# Side-chain edits at the interface of a minibinder and a phage P1-related protein

The target is a bacterial phage P1-related protein, or possibly one domain of it: MTDWLPELIHFHDHGKDWATYEAALYEAFKDDFVHAKPVYRGTALSMKRIPISKGKEATFWHIISDGADEANRLINFRRCERIRWARALVENSEKPEVKMWVAEKSHENRIHLWLEEDDFVVVIADRGTYLLFWTAYHVDRDHQRRKLLREYTEYQAKQKKQAP

The starting design is an 80-residue helical minibinder: MFTLEELEDKLENNYLRFMYDLIFGMVSNPEAYLKKLKFAYKQIIALTKDKKERKKLKKLYKKYYKKLKKKVKEVEKEMQ

Folding the sequences together gives this model.
């Protein structure tokens, strides 16, 4: 069991009432991203704020939802429950249980942090002059795990070829 | 008197609660949730007489109904 992970925030503990739960999730998000920035190996992460929806930042909605389309977002309760894990994983990225690799996506480097045992991923976009929190998600399916393992293994193989 | 935003929130709350029950609950009759959403919609739409508000709420209801129906069909397939 990963001992530095925060407690889950469960929908049923908030009366199965979305408005109450959304407010609780946003308070956690503000604590973890707005009042103070997550720090990745000494560097603070920026986050995408625009577009604002219901007074809340784009990164908030992205962390708790599936899909890339803000207009058609689908709430993912497993991601909701783990909202505080995003900052925790960023700040514990050097722990031995965290798999890290860099992959090029959309002409930029993306840092992947994978807590394999707990099926949780954070992605950071390296913008050259700053780091941007890109996304966080729960790994729900075996084919997702297989893809992540392949990317990690390919990265490790590439690093071995570059080693002096 | 409820604002449009409050009425939209009421509809969203019902949709998400029903979706949660379908995803995590022990569901014997998935199709019943479509009837529950329709009933919630009818109660919500009755809280406003404004034509523009009613049109927006109907559009939102259709969006949620489509998503809920997709999940209902997935659950029904798993029960077979």
């Amino acid at each position: 069991m990963t001992d530095w992970l925060p407690e889950l925030i469960h929908f049923h503990d908030h009366g199965k009432d979305w408005a109450t739960y959304e407010a609780a999730l946003y308070e956690a998000f503000k604590d973890d991203f707005v009042h103070a920035k997550p720090v990745y190996r000494g560097t603070a992460l920026s986050m995408k704020r625009i577009p604002i929806s219901k007074g809340k930042e784009a990164t908030f909605w992205h962390i708790i939802s599936d899909g890339a389309d803000e207009a058609n977002r689908l709430i993912n309760f497993r991601r909701c429950e783990r909202i505080r894990w995003a900052r925790a994983l960023v700040e514990n990225s050097e722990k031995p249980e965290v798999k890290m690799w860099v992959a090029e996506k959309s002409h930029e480097n993306r840092i992947h942090l994978w807590l394999e045992e707990d099926d949780f991923v954070v992605v950071i976009a390296d913008r050259g002059t700053y780091l941007l929190f890109w996304t966080a998600y729960h790994v729900d399916r075996d084919h997702q795990r297989r893809k992540l393992l392949r990317e990690y293994t390919e990265y490790q193989a590439k690093q071995k070829k570059q080693a002096p | 008197m409820f604002t449009l935003e409050e009425l939209e929130d009421k509809l969203e709350n019902n949709y998400l609660r029903f979706m949660y029950d379908l995803i995590f609950g022990m569901v014997s009759n998935p199709e019943a949730y479509l009837k529950k959403l329709k009933f919630a919609y009818k109660q919500i739409i009755a809280l406003t007489k404004d034509k523009k508000e009613r049109k927006k709420l109907k559009k939102l209801y259709k969006k949620y109904y489509k998503k809920l129906k997709k999940k209902v069909k997935e659950v029904e397939k798993e029960m077979q």

The site combines aromatic and aliphatic target residues (F11, H12, W18, L74, I75 and F77) with charged ones such as K16, D17, K54 and R78, spread over helices and loops. The binder presents its first helix to most of this surface, while its third helix lies against target A71 and L74.

Every structure and outcome described here is computed, and none is measured. Each candidate is compared with the parent, meaning the best design up to that point.

## 1. N13→Q

Binder N13, on the first helix, forms a hydrogen bond with target D17. Glutamine keeps the amide and extends it by a methylene group. This candidate is predicted to bind worse than the parent.

The model cannot place it reliably on the target. One possibility is that, in this parent, the longer side chain carries the amide past its partner.

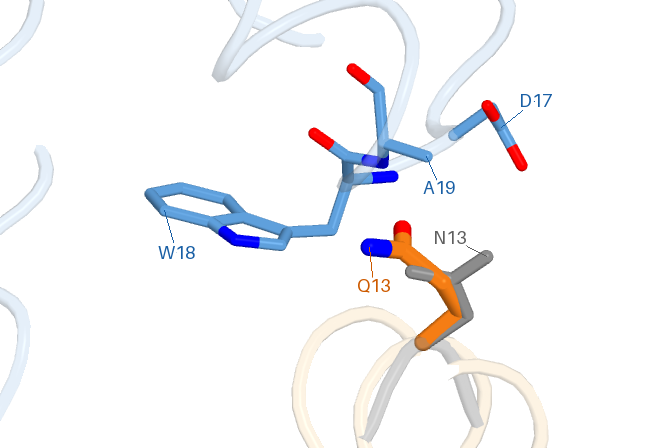
N13→Q superposed on the parent's pose near target D17, W18 and A19, with the old side chain in gray, the new one in orange and target residues in blue. In every panel, a dashed line is a polar contact in that particular model; the text goes by what most predictions agree on, which may be fewer bonds.

## 2. F24→L

Further along the same helix, binder F24 rests against target F77 and R78. With leucine in its place, the modelled interaction gets weaker.

No dependable binding geometry emerges. Leucine is hydrophobic but lacks a flat ring, which may be the better shape beside an aromatic residue and an arginine.

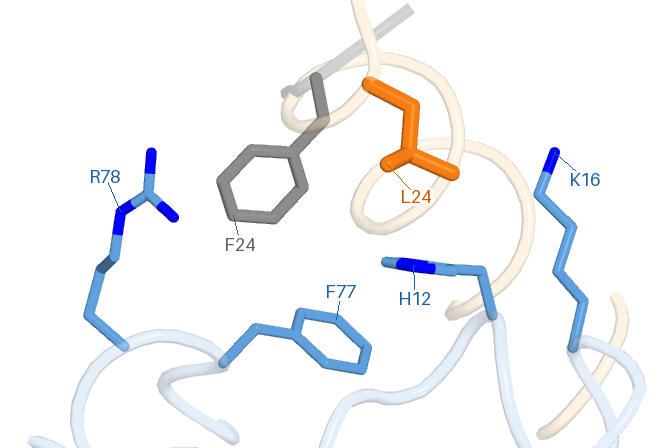
F24→L superposed on the parent's pose, with target H12, K16, F77 and R78.

## 3. N13→H

Here an imidazole ring replaces the binder amide that bonds to target D17. The edit is predicted to diminish binding.

The binder's position is again uncertain. Histidine can donate a hydrogen bond, but its rigid ring may not point it in a useful direction.

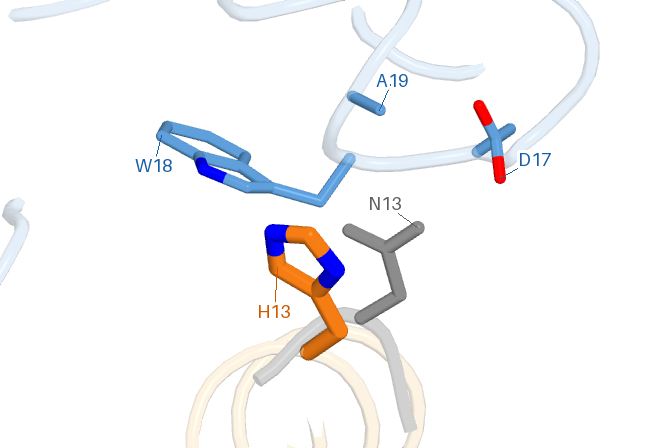
N13→H beside target D17, W18 and A19.

## 4. F24→Y

Tyrosine adds a hydroxyl to the binder ring that lies on target F77 and R78. The candidate is predicted to bind better and becomes the parent.

Y24 stays against F77, although the packing on R78 is gone. The contacts alone do not account for the gain. Plausibly, tyrosine preserves the ring that leucine lacked while offering a polar tip to charged surroundings.

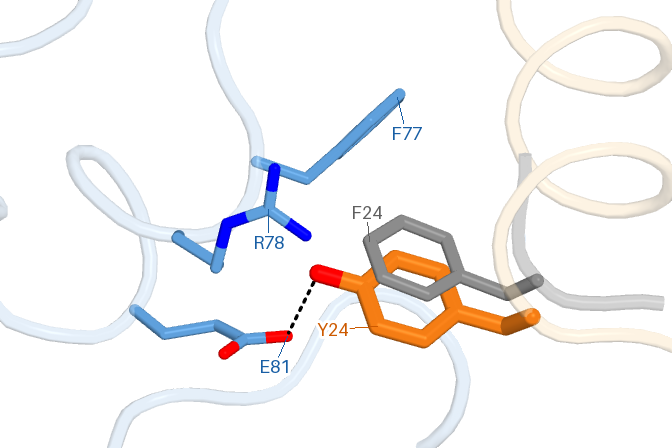
F24→Y with target F77, R78 and E81.

## 5. R17→E

Binder R17 lies along target K16, and glutamate reverses its charge. The modelled interaction gets much weaker.

The complex has no well-defined arrangement. An acid might seem a natural partner for lysine, but arginine probably contributes through the length of its side chain, which glutamate cannot match. The acidic target D17 may also disfavor another negative charge.

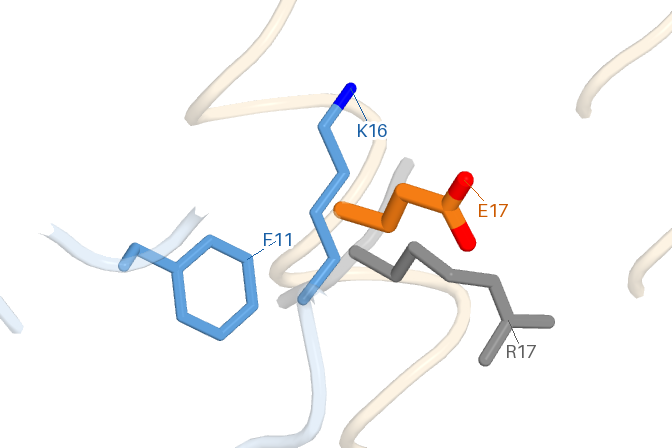
R17→E near target F11 and K16.

## 6. Y20→F

Binder Y20 nestles among target F11, K16 and F77 and forms a hydrogen bond with target H12. Phenylalanine removes only the hydroxyl. This edit is predicted to diminish binding sharply.

No reliable placement is found. Since the ring is unchanged, the result suggests that the bond to H12 helps fix the helix on the site.

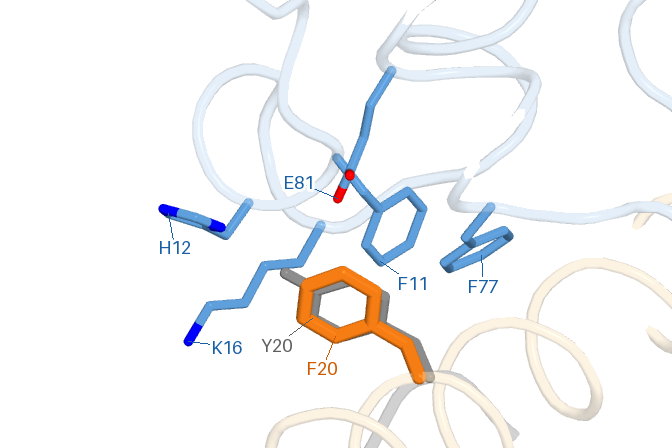
Y20→F among target F11, H12, K16, F77 and E81.

## 7. Y20→K and K67→L

One edit puts a flexible cation in place of binder Y20, which touches target F11, H12, K16 and F77. The other replaces binder K67, on the third helix and against target L74, with leucine. Together they yield a candidate predicted to bind far worse.

Its position on the target is unresolved. Losing the tyrosine is a likely cause, given the preceding candidate, but the effect of K67→L cannot be separated out.

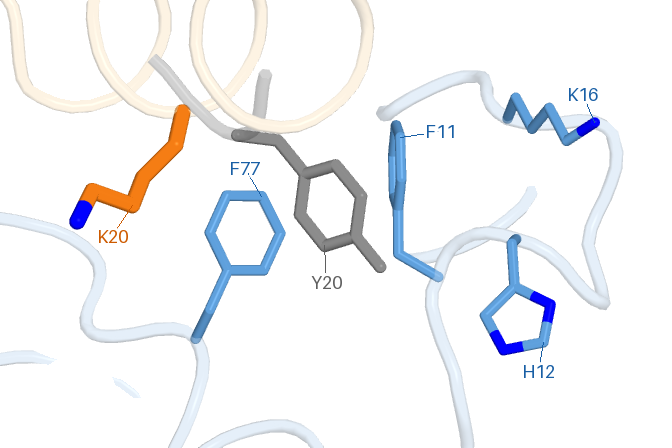
Y20→K with target F11, H12, K16 and F77.

## 8. E12→Q

In the starting design, binder E12 forms a salt bridge with target K54 and lies close to the like charge of target E22. In the current parent it only grazes target W18 and K54. When glutamine neutralizes it, the modelled interaction gets stronger, and the edit is carried forward.

Q12 itself merely brushes target W18 and I75, but its neighbors rearrange. Binder R17 gains packing on target F11, and binder Y20 on target H12. Binder Y24 leaves target F77, and binder N13 gives up its bond to target D17. Removing a charge that no longer had a firm partner may let the helix settle more favorably.

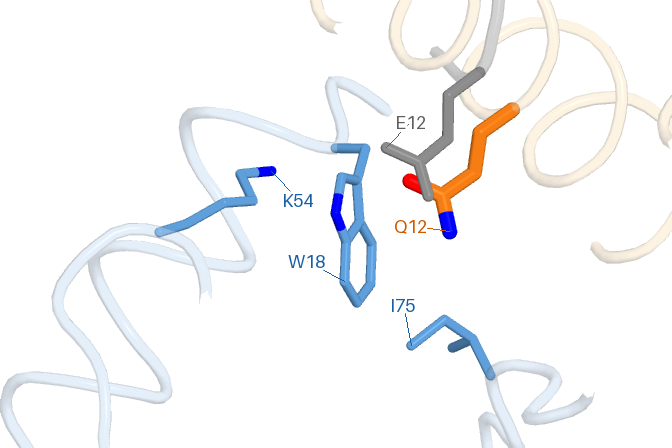
E12→Q near target W18, K54 and I75.

## 9. L16→I

Binder L16 occupies a hydrophobic patch formed by target W18, I75 and F77. Isoleucine has the same mass but branches closer to the backbone. The candidate is predicted to bind much worse.

I16 keeps W18 and F77 but no longer reaches I75. Binder Y20 loses its hydrogen bond to target H12, and binder R17 leaves target F11. Binder N13 trades the backbone of target W18 for that of A19. New packing by binder Q12 and Y24 does not compensate, suggesting that leucine's shape sets how the helix sits.

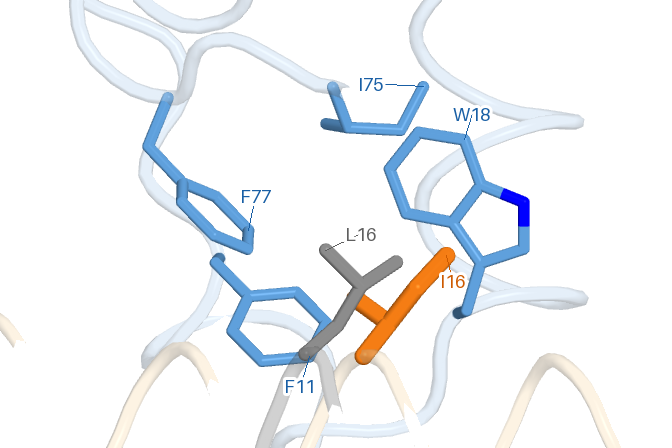
L16→I against target F11, W18, I75 and F77.

## 10. D21→Q

Binder D21 forms a salt bridge with target K16. Glutamine is both neutral and longer, and with it the modelled interaction becomes far weaker.

The model settles on no trustworthy arrangement. The lost charge is a likely cause, though length changes too.

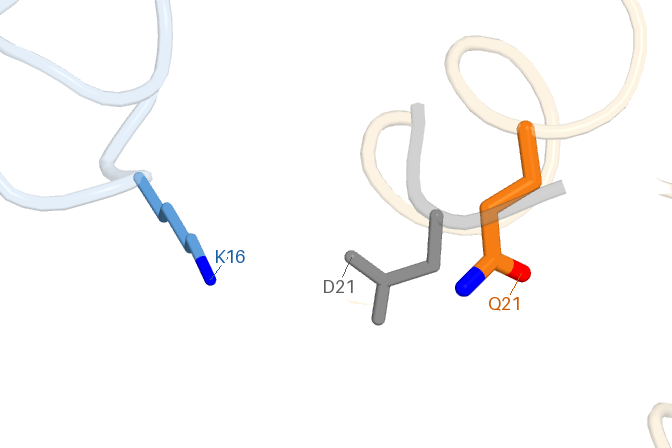
D21→Q beside target K16.

## 11. D21→N

Asparagine also neutralizes the binder's partner for target K16, but keeps nearly the shape of aspartate. The edit is predicted to diminish binding.

N21 still reaches K16, now through a hydrogen bond, and the loss is smaller than with glutamine. The comparison suggests that short reach and negative charge both matter.

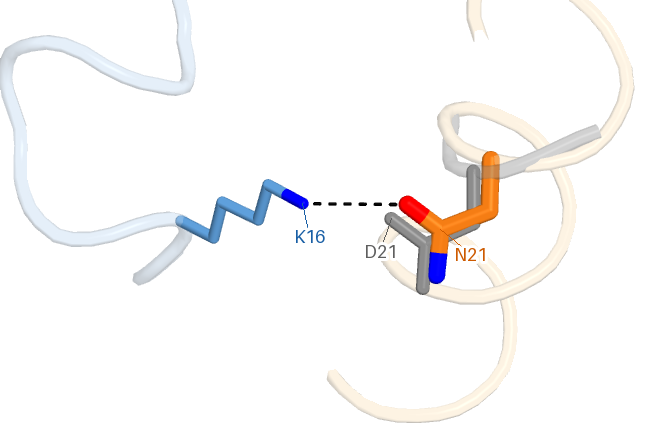
D21→N beside target K16.

## 12. N13→Q

The first candidate's edit returns in a parent carrying Q12 and Y24, where binder N13 bonds to the backbone of target W18. This candidate is predicted to bind better, and it becomes the parent.

Q13 forms hydrogen bonds with the backbone of target K16 and W18 and lies against target D17. The intervening edits appear to have shifted the position enough for extra reach to become useful. An edit's value can therefore depend on the rest of the design.

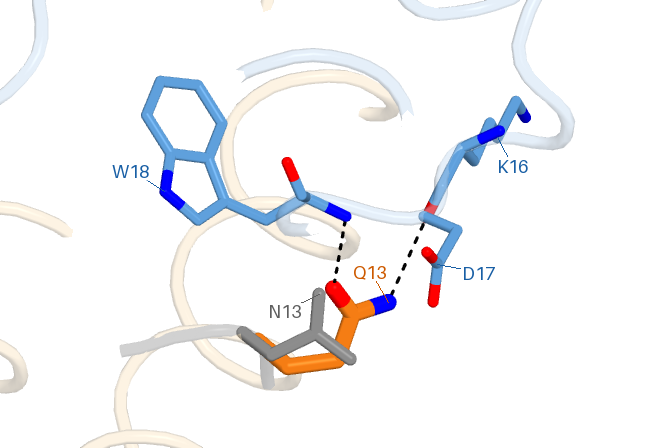
N13→Q with target K16, D17 and W18.

## 13. Y64→I

On the third helix, binder Y64 rests on target L74. Replacing it with the smaller, branched isoleucine is predicted to diminish binding greatly.

I64 still touches L74, but the first helix is disturbed. Binder Q13 loses its bonds to the target backbone and packs on target W18 instead. Binder E5 meets target K54, while binder D9 approaches the like-charged target E22. The tyrosine's bulk may help hold the whole binder at a suitable angle.

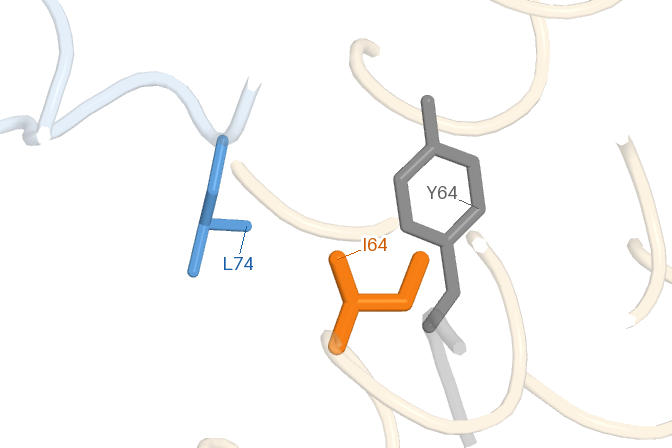
Y64→I against target L74.

## 14. M19→L and I23→M

These binder positions lie a helical turn apart. M19 has no consistent contact with the target, and I23 only skims target F77. The pair of edits is predicted to boost binding, and both are kept.

L19 and M23 each pack against F77, joining binder L16 and Y20 around that ring. More complete burial of F77 is a reasonable explanation, although neither edit can be credited alone.

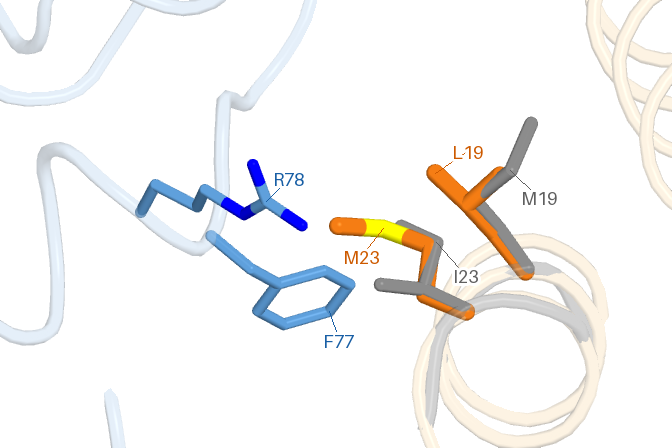
M19→L and I23→M with target F77 and R78.

## 15. Y20→H

Binder Y20 now packs against target F11, H12, K16 and F77 while bonding to H12. Histidine offers a smaller ring that can also form hydrogen bonds. The candidate is predicted to bind far worse.

H20 retains only F11 and F77. Binder R17 leaves target K16, and binder Q13 exchanges its backbone bonds for a bond to target D17. Taken with the phenylalanine result, this suggests that the position needs tyrosine's full reach and its hydroxyl.

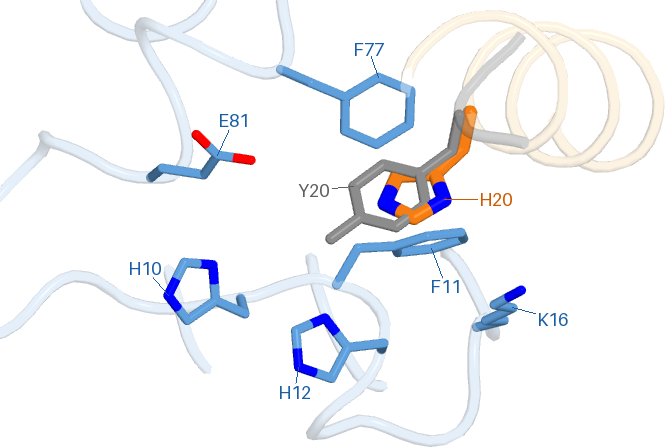
Y20→H among target H10, F11, H12, K16, F77 and E81.

## 16. E74→A

Binder E74, on the third helix, forms a salt bridge with target R141. Alanine removes the acidic group. Predicted binding is essentially unchanged, and the parent is retained.

A74 makes no lasting contact with the target. The bridge probably contributes little, as is common for ion pairs exposed to water.

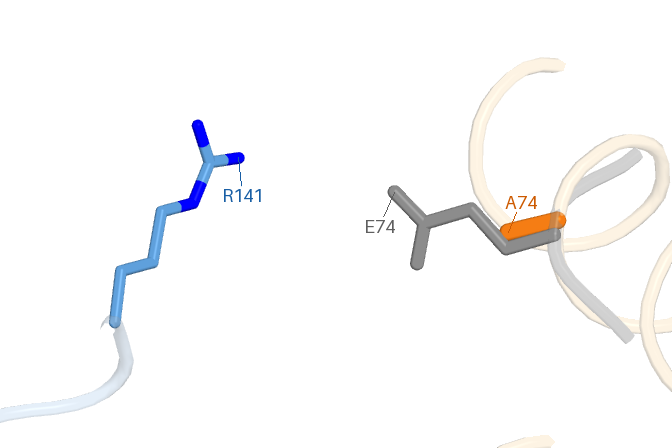
E74→A near target R141.

## The resulting design

The best design is candidate 14, which carries E12→Q, N13→Q, M19→L, I23→M and F24→Y: MFTLEELEDKLQQNYLRFLYDLMYGMVSNPEAYLKKLKFAYKQIIALTKDKKERKKLKKLYKKYYKKLKKKVKEVEKEMQ

It is predicted to bind far better than the starting design, and its interface is modelled with confidence. In this complex, binder Y24 forms a hydrogen bond with target E81.

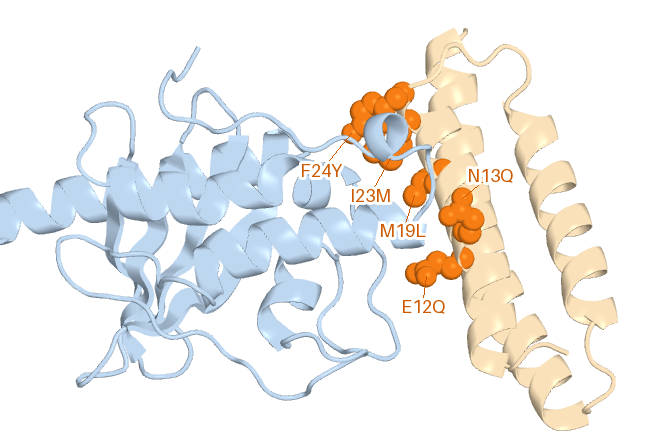
The whole final complex, with the target in pale blue, the binder in pale orange and side chains that differ from the start as orange spheres.

## What the target asks of a binder

The predictions favor a helix anchored by leucine at binder position 16, on target W18, I75 and F77, and by tyrosine at 20, bonded to target H12. Leucine at 19 and methionine at 23, taken together, extend the cover over F77. Tyrosine is preferred at 24, within reach of target E81.

Around this core, the models favor aspartate at binder position 21 and arginine at 17, both against target K16. Neutral glutamine suits 12, and glutamine suits 13 once Q12 and Y24 are present. On the third helix, tyrosine at 64 is favored over isoleucine against target L74, whereas the acid at binder position 74 appears dispensable.

The predictions argue against isoleucine at 16 or 64, an acid at 17, a neutral amide at 21, and leucine at 24 or histidine at 13 in the starting design. They also disfavor every candidate that gives up the binder's tyrosine at 20.